Nanobody mutations against a phosphoribosyltransferase domain-containing protein

The target is a phosphoribosyltransferase domain-containing protein from a bioreactor metagenome, possibly just one domain of it: MSSFWQLLIDIFFPPVCIECRQRISAGVLCPSCRKKLQDFRILQPRTYSCPDIESICLFYRYDAGIKEALHEVKFHGKKRLLAAMAEEMSILETPKRVCAMWNLPENIVVVPIPTDRKRVAQRGYDVPQGIFSEWSQEQGFIWLEALARIRSTQPQYGLDRSNRRKNVRGCFNTIRDIRGKSILLVDDIFTSGATAEEAAHILRKQGASNVWAIAFAGGADNDK

The binder starts as this nanobody, numbered sequentially along its chain: QVQLVESGGGLVQAGGSLRLACIASGRTFNLVTYAWFRQAPGKEREFVAAINLYDGSTYYGESVKGRFTISRDNAKNTVYLQMNRLKPEDTAVYFCAATYIVSDAPYKESRYKFWGQGTQVTVSS

Co-folded model of the target and the binder:
Amino acid sequence: MSSFWQLLIDIFFPPVCIECRQRISAGVLCPSCRKKLQDFRILQPRTYSCPDIESICLFYRYDAGIKEALHEVKFHGKKRLLAAMAEEMSILETPKRVCAMWNLPENIVVVPIPTDRKRVAQRGYDVPQGIFSEWSQEQGFIWLEALARIRSTQPQYGLDRSNRRKNVRGCFNTIRDIRGKSILLVDDIFTSGATAEEAAHILRKQGASNVWAIAFAGGADNDK
Amino acid sequence: QVQLVESGGGLVQAGGSLRLACIASGRTFNLVTYAWFRQAPGKEREFVAAINLYDGSTYYGESVKGRFTISRDNAKNTVYLQMNRLKPEDTAVYFCAATYIVSDAPYKESRYKFWGQGTQVTVSS
């Protein structure tokens, strides 16, 4: 009886807002902190040197409790927290609103930007999948794992914009047929756009029609 | 929303054949992966076969390879499991499952969002 054990866990370890530690019922933020940290932005691809992307949307500022949550799920195996981050996508109205604004076709395929396979194996999950795959299914979209990372890259942290683009050049390949498909790329964090553009570039080169991108959070140091 | 209904189960002698059907209805646009799982009394549910409609790929559990074939009739929104050379060990409730996900792990139950009620297959010796 998994529901009995879940009830016991919730009594002894109630979910709390990662920002203010107030008790919450869903997601990672209370309504007040969500309002404070929500940062719905639609970015112009030319500003971020993303010629292969139609439009880019961010939902949270990569700051404070959102930065902490992402760090914990990426580096400390916090699977329950990852599930709570997925709930944020359902709590937010803005993801559905942007899909409507972009007039995304019903046959769009959602493609996660692949993370380091070694880290996925170590922690037992993939962060973009954990954040977006349930939301994608709620929209009735195909979730297609169409990209693989084919070489090591330096950490993007500490690199300037030009070196971030060079660092990821050629690091992805397609592993499934995406010819003629409209694609929604998803990633956990958007910074300079280098990773998203490299993914979009290879998809367009291999015959994708249109590529849009969303990310859970964006860095303040890359704001325009 | 989405409903999956299995049919074609029943009693058959060892060595015989059955064909199961899974009919999907409701919001089935973009349902791209269908699978069959089975559960014998007192055992855990076991992966049987999957078909990925995105590229046509098929996958089989080791115990059924060469005997079972999964296929799709696009016009009828129906996925079939042809079961040949049936053995008493194939006796189980067979469940159809479906998802929007295309991945490398179609054998994992957690990938499937929608499930049918199951159909009984009984193989007598």

All structures and effects described here come from a structure prediction model rather than measurement, and real binding may differ.

After Ser103→Thr in CDR3, does the binder hold the target more or less avidly?

Prediction: More avidly, it seems. Ser103 rests against the target's Glu145, whereas threonine only grazes the target's Arg176, and the binder's Val102 loses its backbone hydrogen bond to Glu145. These contacts do not explain the gain. Thr103 is carried forward.

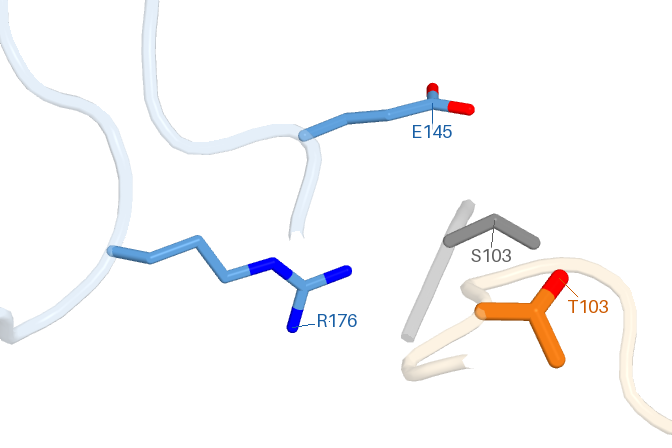
Ser103→Thr beside the target's Glu145 and Arg176, with the old side chain gray, the new one orange and target residues blue. The close-ups each come from a single predicted structure, whose polar contacts are dashed; the description keeps to bonds found in a majority of the models.

Does Asp55→Ile in CDR2 weaken binding?

Prediction: Yes, greatly. Both side chains merely brush the target's Arg176, so direct contacts say little. Perhaps a negative charge near that arginine helps even without a salt bridge. Asp55 stays.

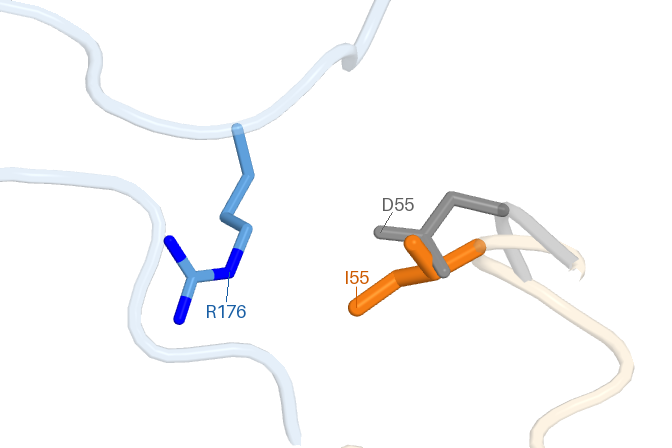
Asp55→Ile near the target's Arg176.

What is the effect of Asn30→His + Val102→Thr on binding?

Prediction: Negative, and strongly so. Asn30, in CDR1, hydrogen bonds to the backbone of the target's Glu106 and Gly140 and lies against Ile142. Val102, in CDR3, pairs its backbone with the target's Trp143 and packs against Leu144 and Arg176. The variant cannot be placed reliably on the target and is dropped. Either the bulkier histidine or the more polar threonine could be responsible.

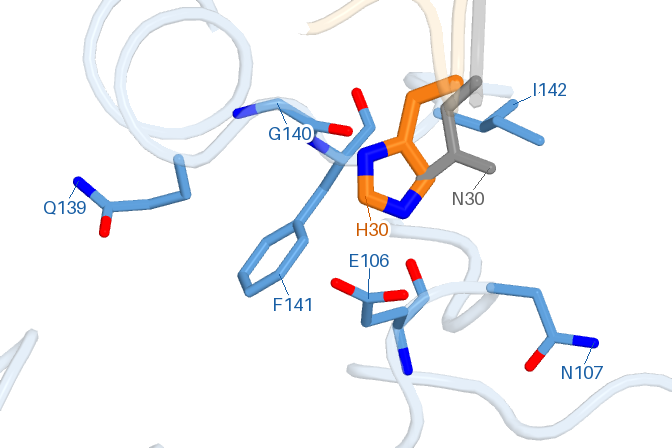
Asn30→His, with the variant laid onto the earlier design's pose, near the target's Glu106, Gly140 and Ile142.

Could you tell me whether Thr99→Ala + Tyr100→Arg in CDR3 tends to improve or spoil binding?

Prediction: It tends to spoil it badly. Alanine lacks the hydroxyl with which Thr99 hydrogen bonds to the target's Gln137. Arg100 keeps the tyrosine's contacts with the target's Gln137, Gly140 and Trp143, adding hydrogen bonds to Gln137 and packing against Phe141. CDR3 also gains bonds to the target's Glu145, while CDR1 loses contacts at Arg27 and Phe29. The losses may outweigh the gains, and neither mutation is kept.

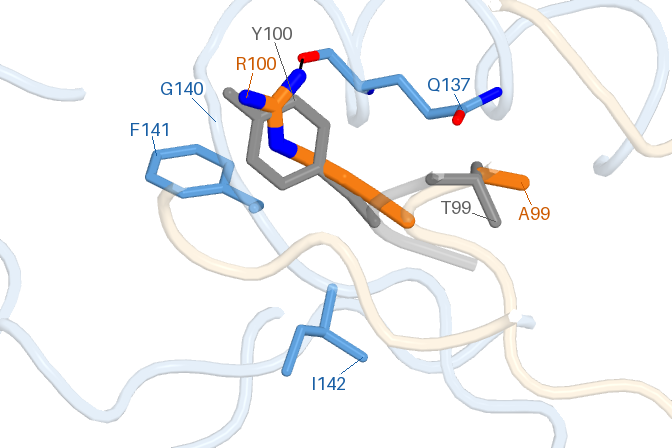
Thr99→Ala + Tyr100→Arg beside the target's Gln137, Gly140 and Phe141.

Does Arg27→Gly + Val102→Ala disrupt the binder's association with the target?

Prediction: Yes, severely, and no dependable binding mode emerges. Glycine removes the CDR1 side chain that hydrogen bonds to the backbone of the target's Gln139. Alanine trims the methyl groups with which Val102 meets the target's Leu144 and Arg176. Either loss could matter, and the pair is discarded.

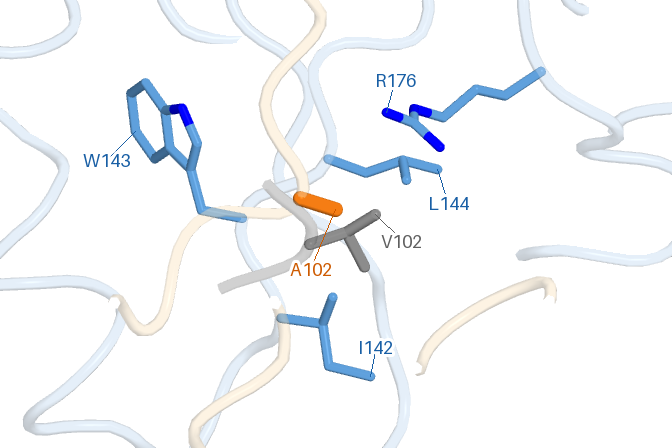
Val102→Ala by the target's Trp143, Leu144 and Arg176.

Would the Val32→Ile + Lys113→Phe variant bind less well than the best design so far?

Prediction: Yes, far less well. Val32, in CDR1, sits against the target's Ile142, and Lys113, in CDR3, forms a salt bridge with the target's Glu134 and leans on Gln137. Both replacements add bulk and might crowd these sites, but the variant's position is too uncertain to tell. It is set aside.

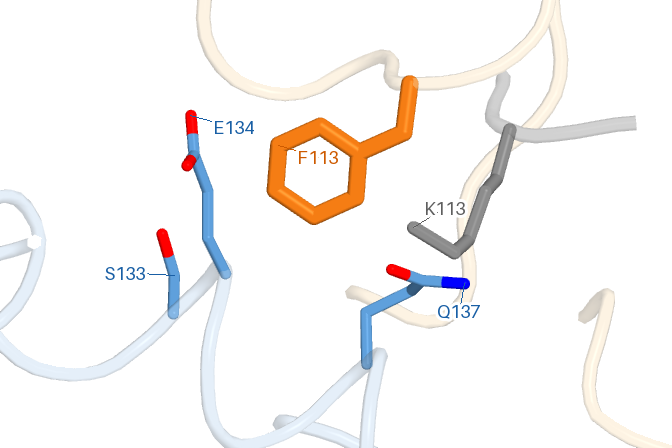
Lys113→Phe near the target's Glu134 and Gln137.

With Asp55→Glu + Tyr100→Arg, is the target bound more or less avidly?

Prediction: More avidly, it appears. Glutamate, one carbon longer than aspartate, reaches the target's Arg176 and forms a salt bridge. Arg100 again adds hydrogen bonds to the target's Gln137 and contact with Phe141. The binder's Val102 and Thr103 gain hydrogen bonds to Glu145, and its Arg111 gains one to Gln129, although Arg27 and Phe29 each lose a contact.

Both mutations are carried forward, and the credit cannot be divided. Since Arg100 is accepted here, Thr99→Ala becomes the likelier cause of the earlier setback.

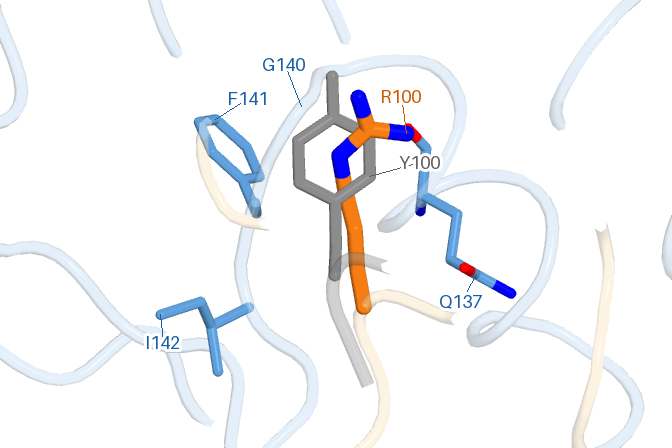
Tyr100→Arg against the target's Gln137, Gly140 and Phe141.

Is binding weakened by Tyr54→Gln + Glu55→Asp in CDR2?

Prediction: Yes, it is. Tyr54 packs against the target's Leu144 and Lys181 and hydrogen bonds to the backbone of Asp177, while Glu55 pairs with Arg176. Neither replacement keeps a steady hold on the target. New bonds from the binder's Arg27 and Lys113 to the target around Glu138 apparently cannot compensate, and CDR3 also loses hydrogen bonds to Glu145 and Gln129. The variant is dropped.

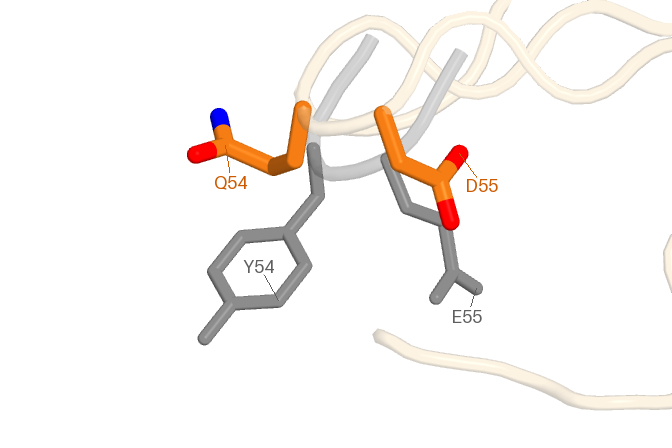
Tyr54→Gln + Glu55→Asp, with the old binder laid onto the new pose and no target residue close enough to be drawn.

What does Asn30→Tyr do for binding, in brief?

Prediction: The effect is strongly negative, leaving no trustworthy placement on the target. Asn30 hydrogen bonds to the backbone of the target's Gly140 while touching Ile142. As histidine also appears in a much poorer variant, this spot may suit a compact amide better than a ring. Asn30 stays.

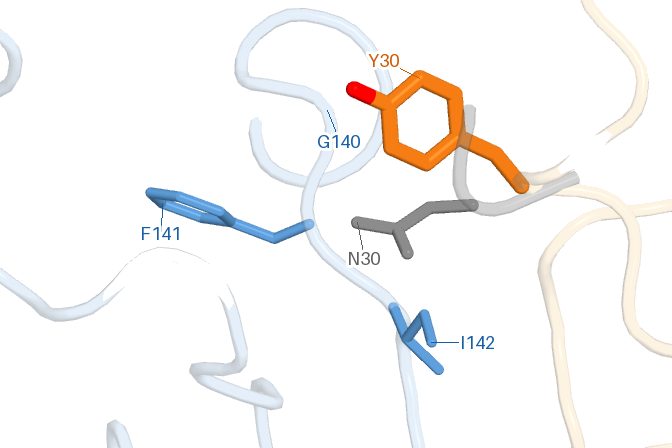
Asn30→Tyr near the target's Gly140, Phe141 and Ile142.

I would like to know whether Arg111→Lys in CDR3 tends to improve or spoil binding.

Prediction: It seems to do neither. Lysine reproduces the arginine's hydrogen bond to the target's Gln129 and its salt bridge with Glu145, and the binder's Glu55 gains some packing against Arg176. Either long, positive side chain appears to serve, and Arg111 is retained.

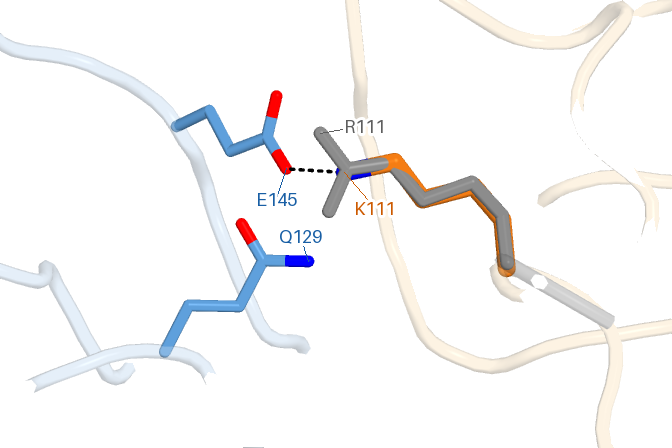
Arg111→Lys beside the target's Gln129 and Glu145.

Does Lys113→Arg disturb association with the target?

Prediction: No, association is essentially unaffected. Arginine makes the same salt bridge with the target's Glu134 and rests on Gln137 as lysine does. Lys113 remains.

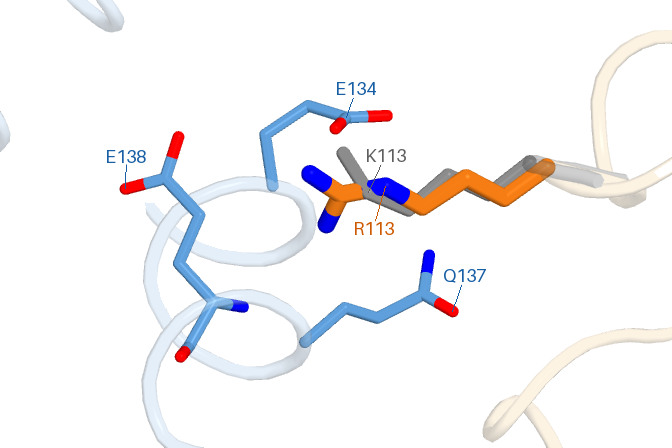
Lys113→Arg beside the target's Glu134 and Gln137.

Would the Tyr54→Phe variant bind less well than the best design so far?

Prediction: Yes, less well. The ring keeps the target's Leu144 and Lys181 and adds Val109 and Ile142, but without a hydroxyl it cannot hydrogen bond to the backbone of Asp177. The binder's Arg111 also loses its bond to Gln129. Extra nonpolar contact seems a poor substitute for those bonds, so Tyr54 stays.

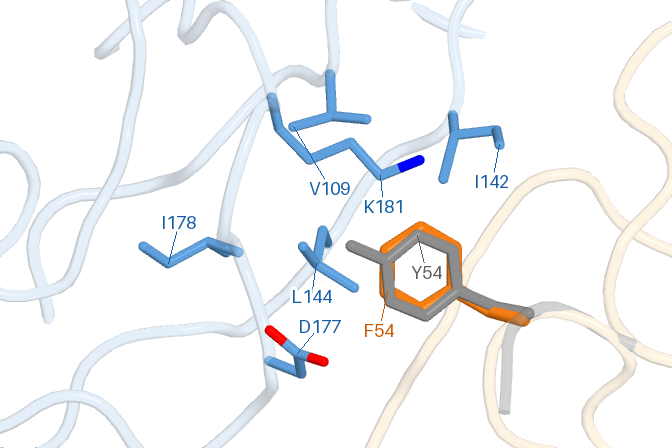
Tyr54→Phe among the target's Val109, Ile142, Leu144, Asp177 and Lys181.

After Tyr54→Trp + Ala105→Glu, does the binder grip the target more or less avidly?

Prediction: More avidly, it seems. Like phenylalanine, tryptophan covers the target's Val109, Ile142, Leu144 and Lys181, but its ring NH can also supply the hydrogen bond to the backbone of Asp177. Position 105, in CDR3, makes no lasting target contact before or after. Trp54 is thus the likelier source of the gain, though it is not tested alone. Both mutations are carried forward.

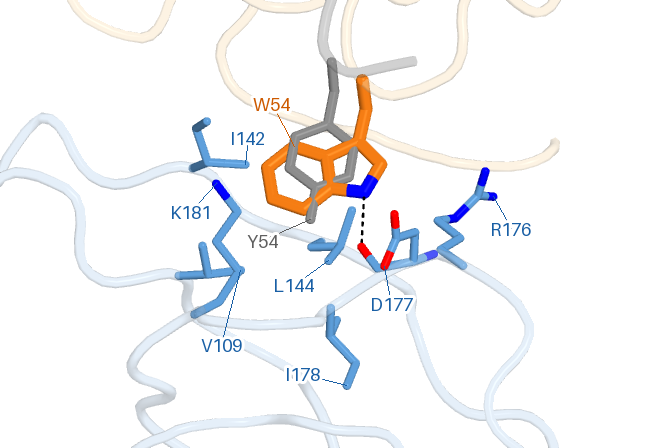
Tyr54→Trp among the target's Val109, Ile142, Leu144, Asp177 and Lys181.

Does Phe29→Leu + Ile101→Thr weaken binding?

Prediction: Yes, by a wide margin. In CDR1, leucine touches the target's Glu106 just as phenylalanine does. In CDR3, Ile101 packs against the target's Gln137 and Trp143, and threonine keeps Trp143 but trades the Gln137 packing for a hydrogen bond. Reduced nonpolar bulk at either position may be the cost. Neither mutation is kept.

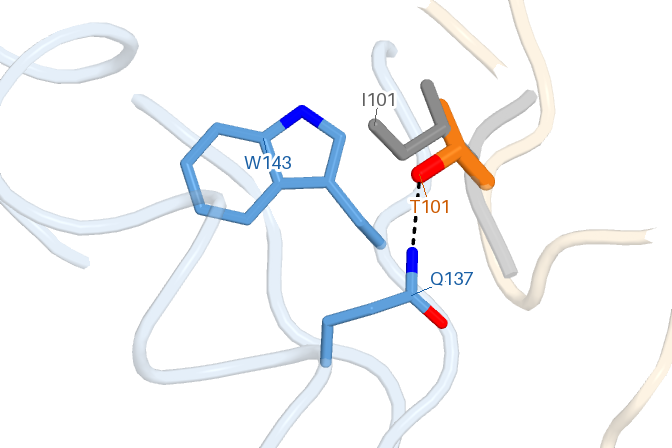
Ile101→Thr beside the target's Gln137 and Trp143.

How does Lys113→Ile affect binding?

Prediction: Neutral. Isoleucine gives up the salt bridge with the target's Glu134 but still lies against Gln137. The charge therefore looks dispensable, and its loss is unlikely to explain the earlier Val32→Ile + Lys113→Phe result. Lys113 is retained.

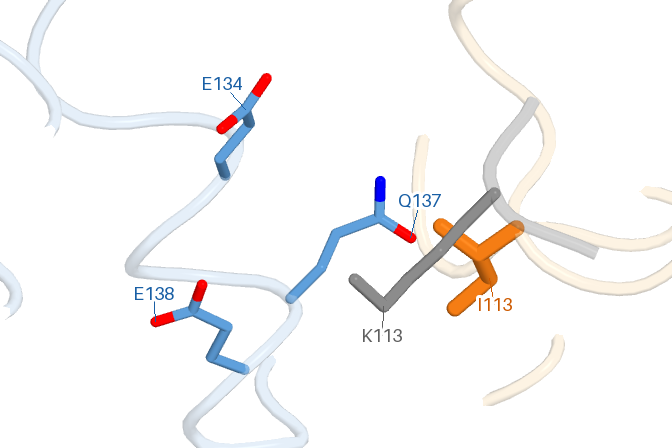
Lys113→Ile near the target's Glu134 and Gln137.

Could you say whether Val102→Gln + Asp104→Met in CDR3 tends to improve or spoil binding?

Prediction: It tends to spoil it severely. Glutamine preserves the valine's packing and adds a hydrogen bond to the target's Arg176, but of the backbone bonds to Trp143 and Glu145, only the first survives. Methionine replaces the Asp104 salt bridge to Arg176 with simple packing, and the binder's Thr103 also lets go of Glu145. The lost charge pair and loosened backbone pairing may both contribute. The variant is dropped.

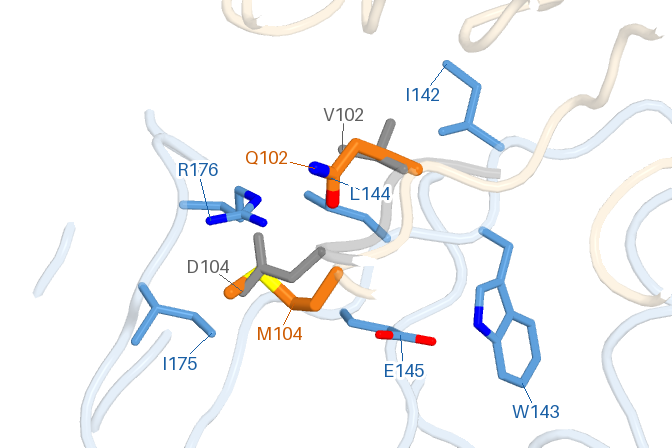
Val102→Gln + Asp104→Met by the target's Trp143, Leu144, Glu145 and Arg176.

Does Asn30→Lys + Arg100→Phe disrupt association with the target?

Prediction: Yes, heavily. Lysine keeps the asparagine's contacts with the target's Gly140 and Ile142. Phenylalanine retains the backbone pairing with the target's Trp143 but loses the hydrogen bonds to Gln137 and the contact with Phe141, and the binder's Lys113 slips off Gln137. The contacts point toward position 100, though every variant that replaces Asn30 also fares badly. Neither mutation is kept.

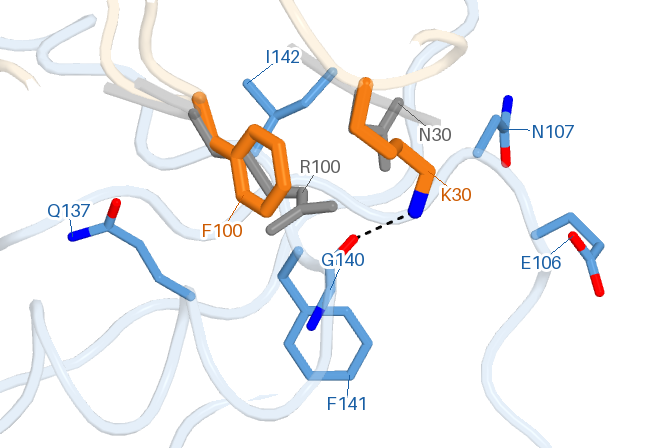
Asn30→Lys + Arg100→Phe near the target's Gln137, Gly140, Phe141 and Ile142.

The best design overall carries Tyr54→Trp + Asp55→Glu + Tyr100→Arg + Ser103→Thr + Ala105→Glu. It is predicted to bind far better than the starting nanobody, with a confidently modelled interface.

Its sequence is: QVQLVESGGGLVQAGGSLRLACIASGRTFNLVTYAWFRQAPGKEREFVAAINLWEGSTYYGESVKGRFTISRDNAKNTVYLQMNRLKPEDTAVYFCAATRIVTDEPYKESRYKFWGQGTQVTVSS

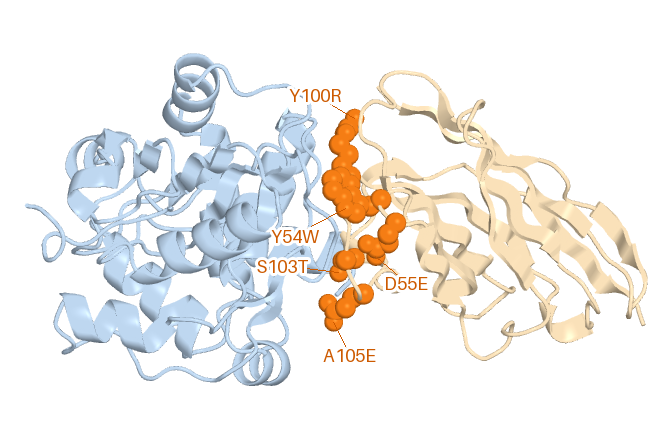
The final complex, with the target pale blue, the binder pale orange and side chains that differ from the start as orange spheres.

What does this target want from a binder?

The predictions favor a CDR3 whose backbone, at positions 100 and 102, pairs with the target's Trp143 and Glu145. Around that pairing they favor Thr99 and Arg100 bonding to the target's Gln137, nonpolar Ile101 and Val102 against Trp143 and Leu144, and Thr103 by Glu145, though much of this evidence comes from paired mutations.

The target's Arg176 appears to want acidic partners, here Glu55 and Asp104. Binder position 54 does best with a large aromatic ring that also donates a hydrogen bond, and position 30 with a compact asparagine. There is more freedom at 111, which accepts arginine or lysine, and at 113, which accepts either of those or isoleucine.

The clearest things to avoid, by these predictions, are tyrosine at 30, isoleucine at 55 and a ring without a hydrogen bond donor at 54. Losing the hydroxyl at 99 or replacing Val102 also looks risky.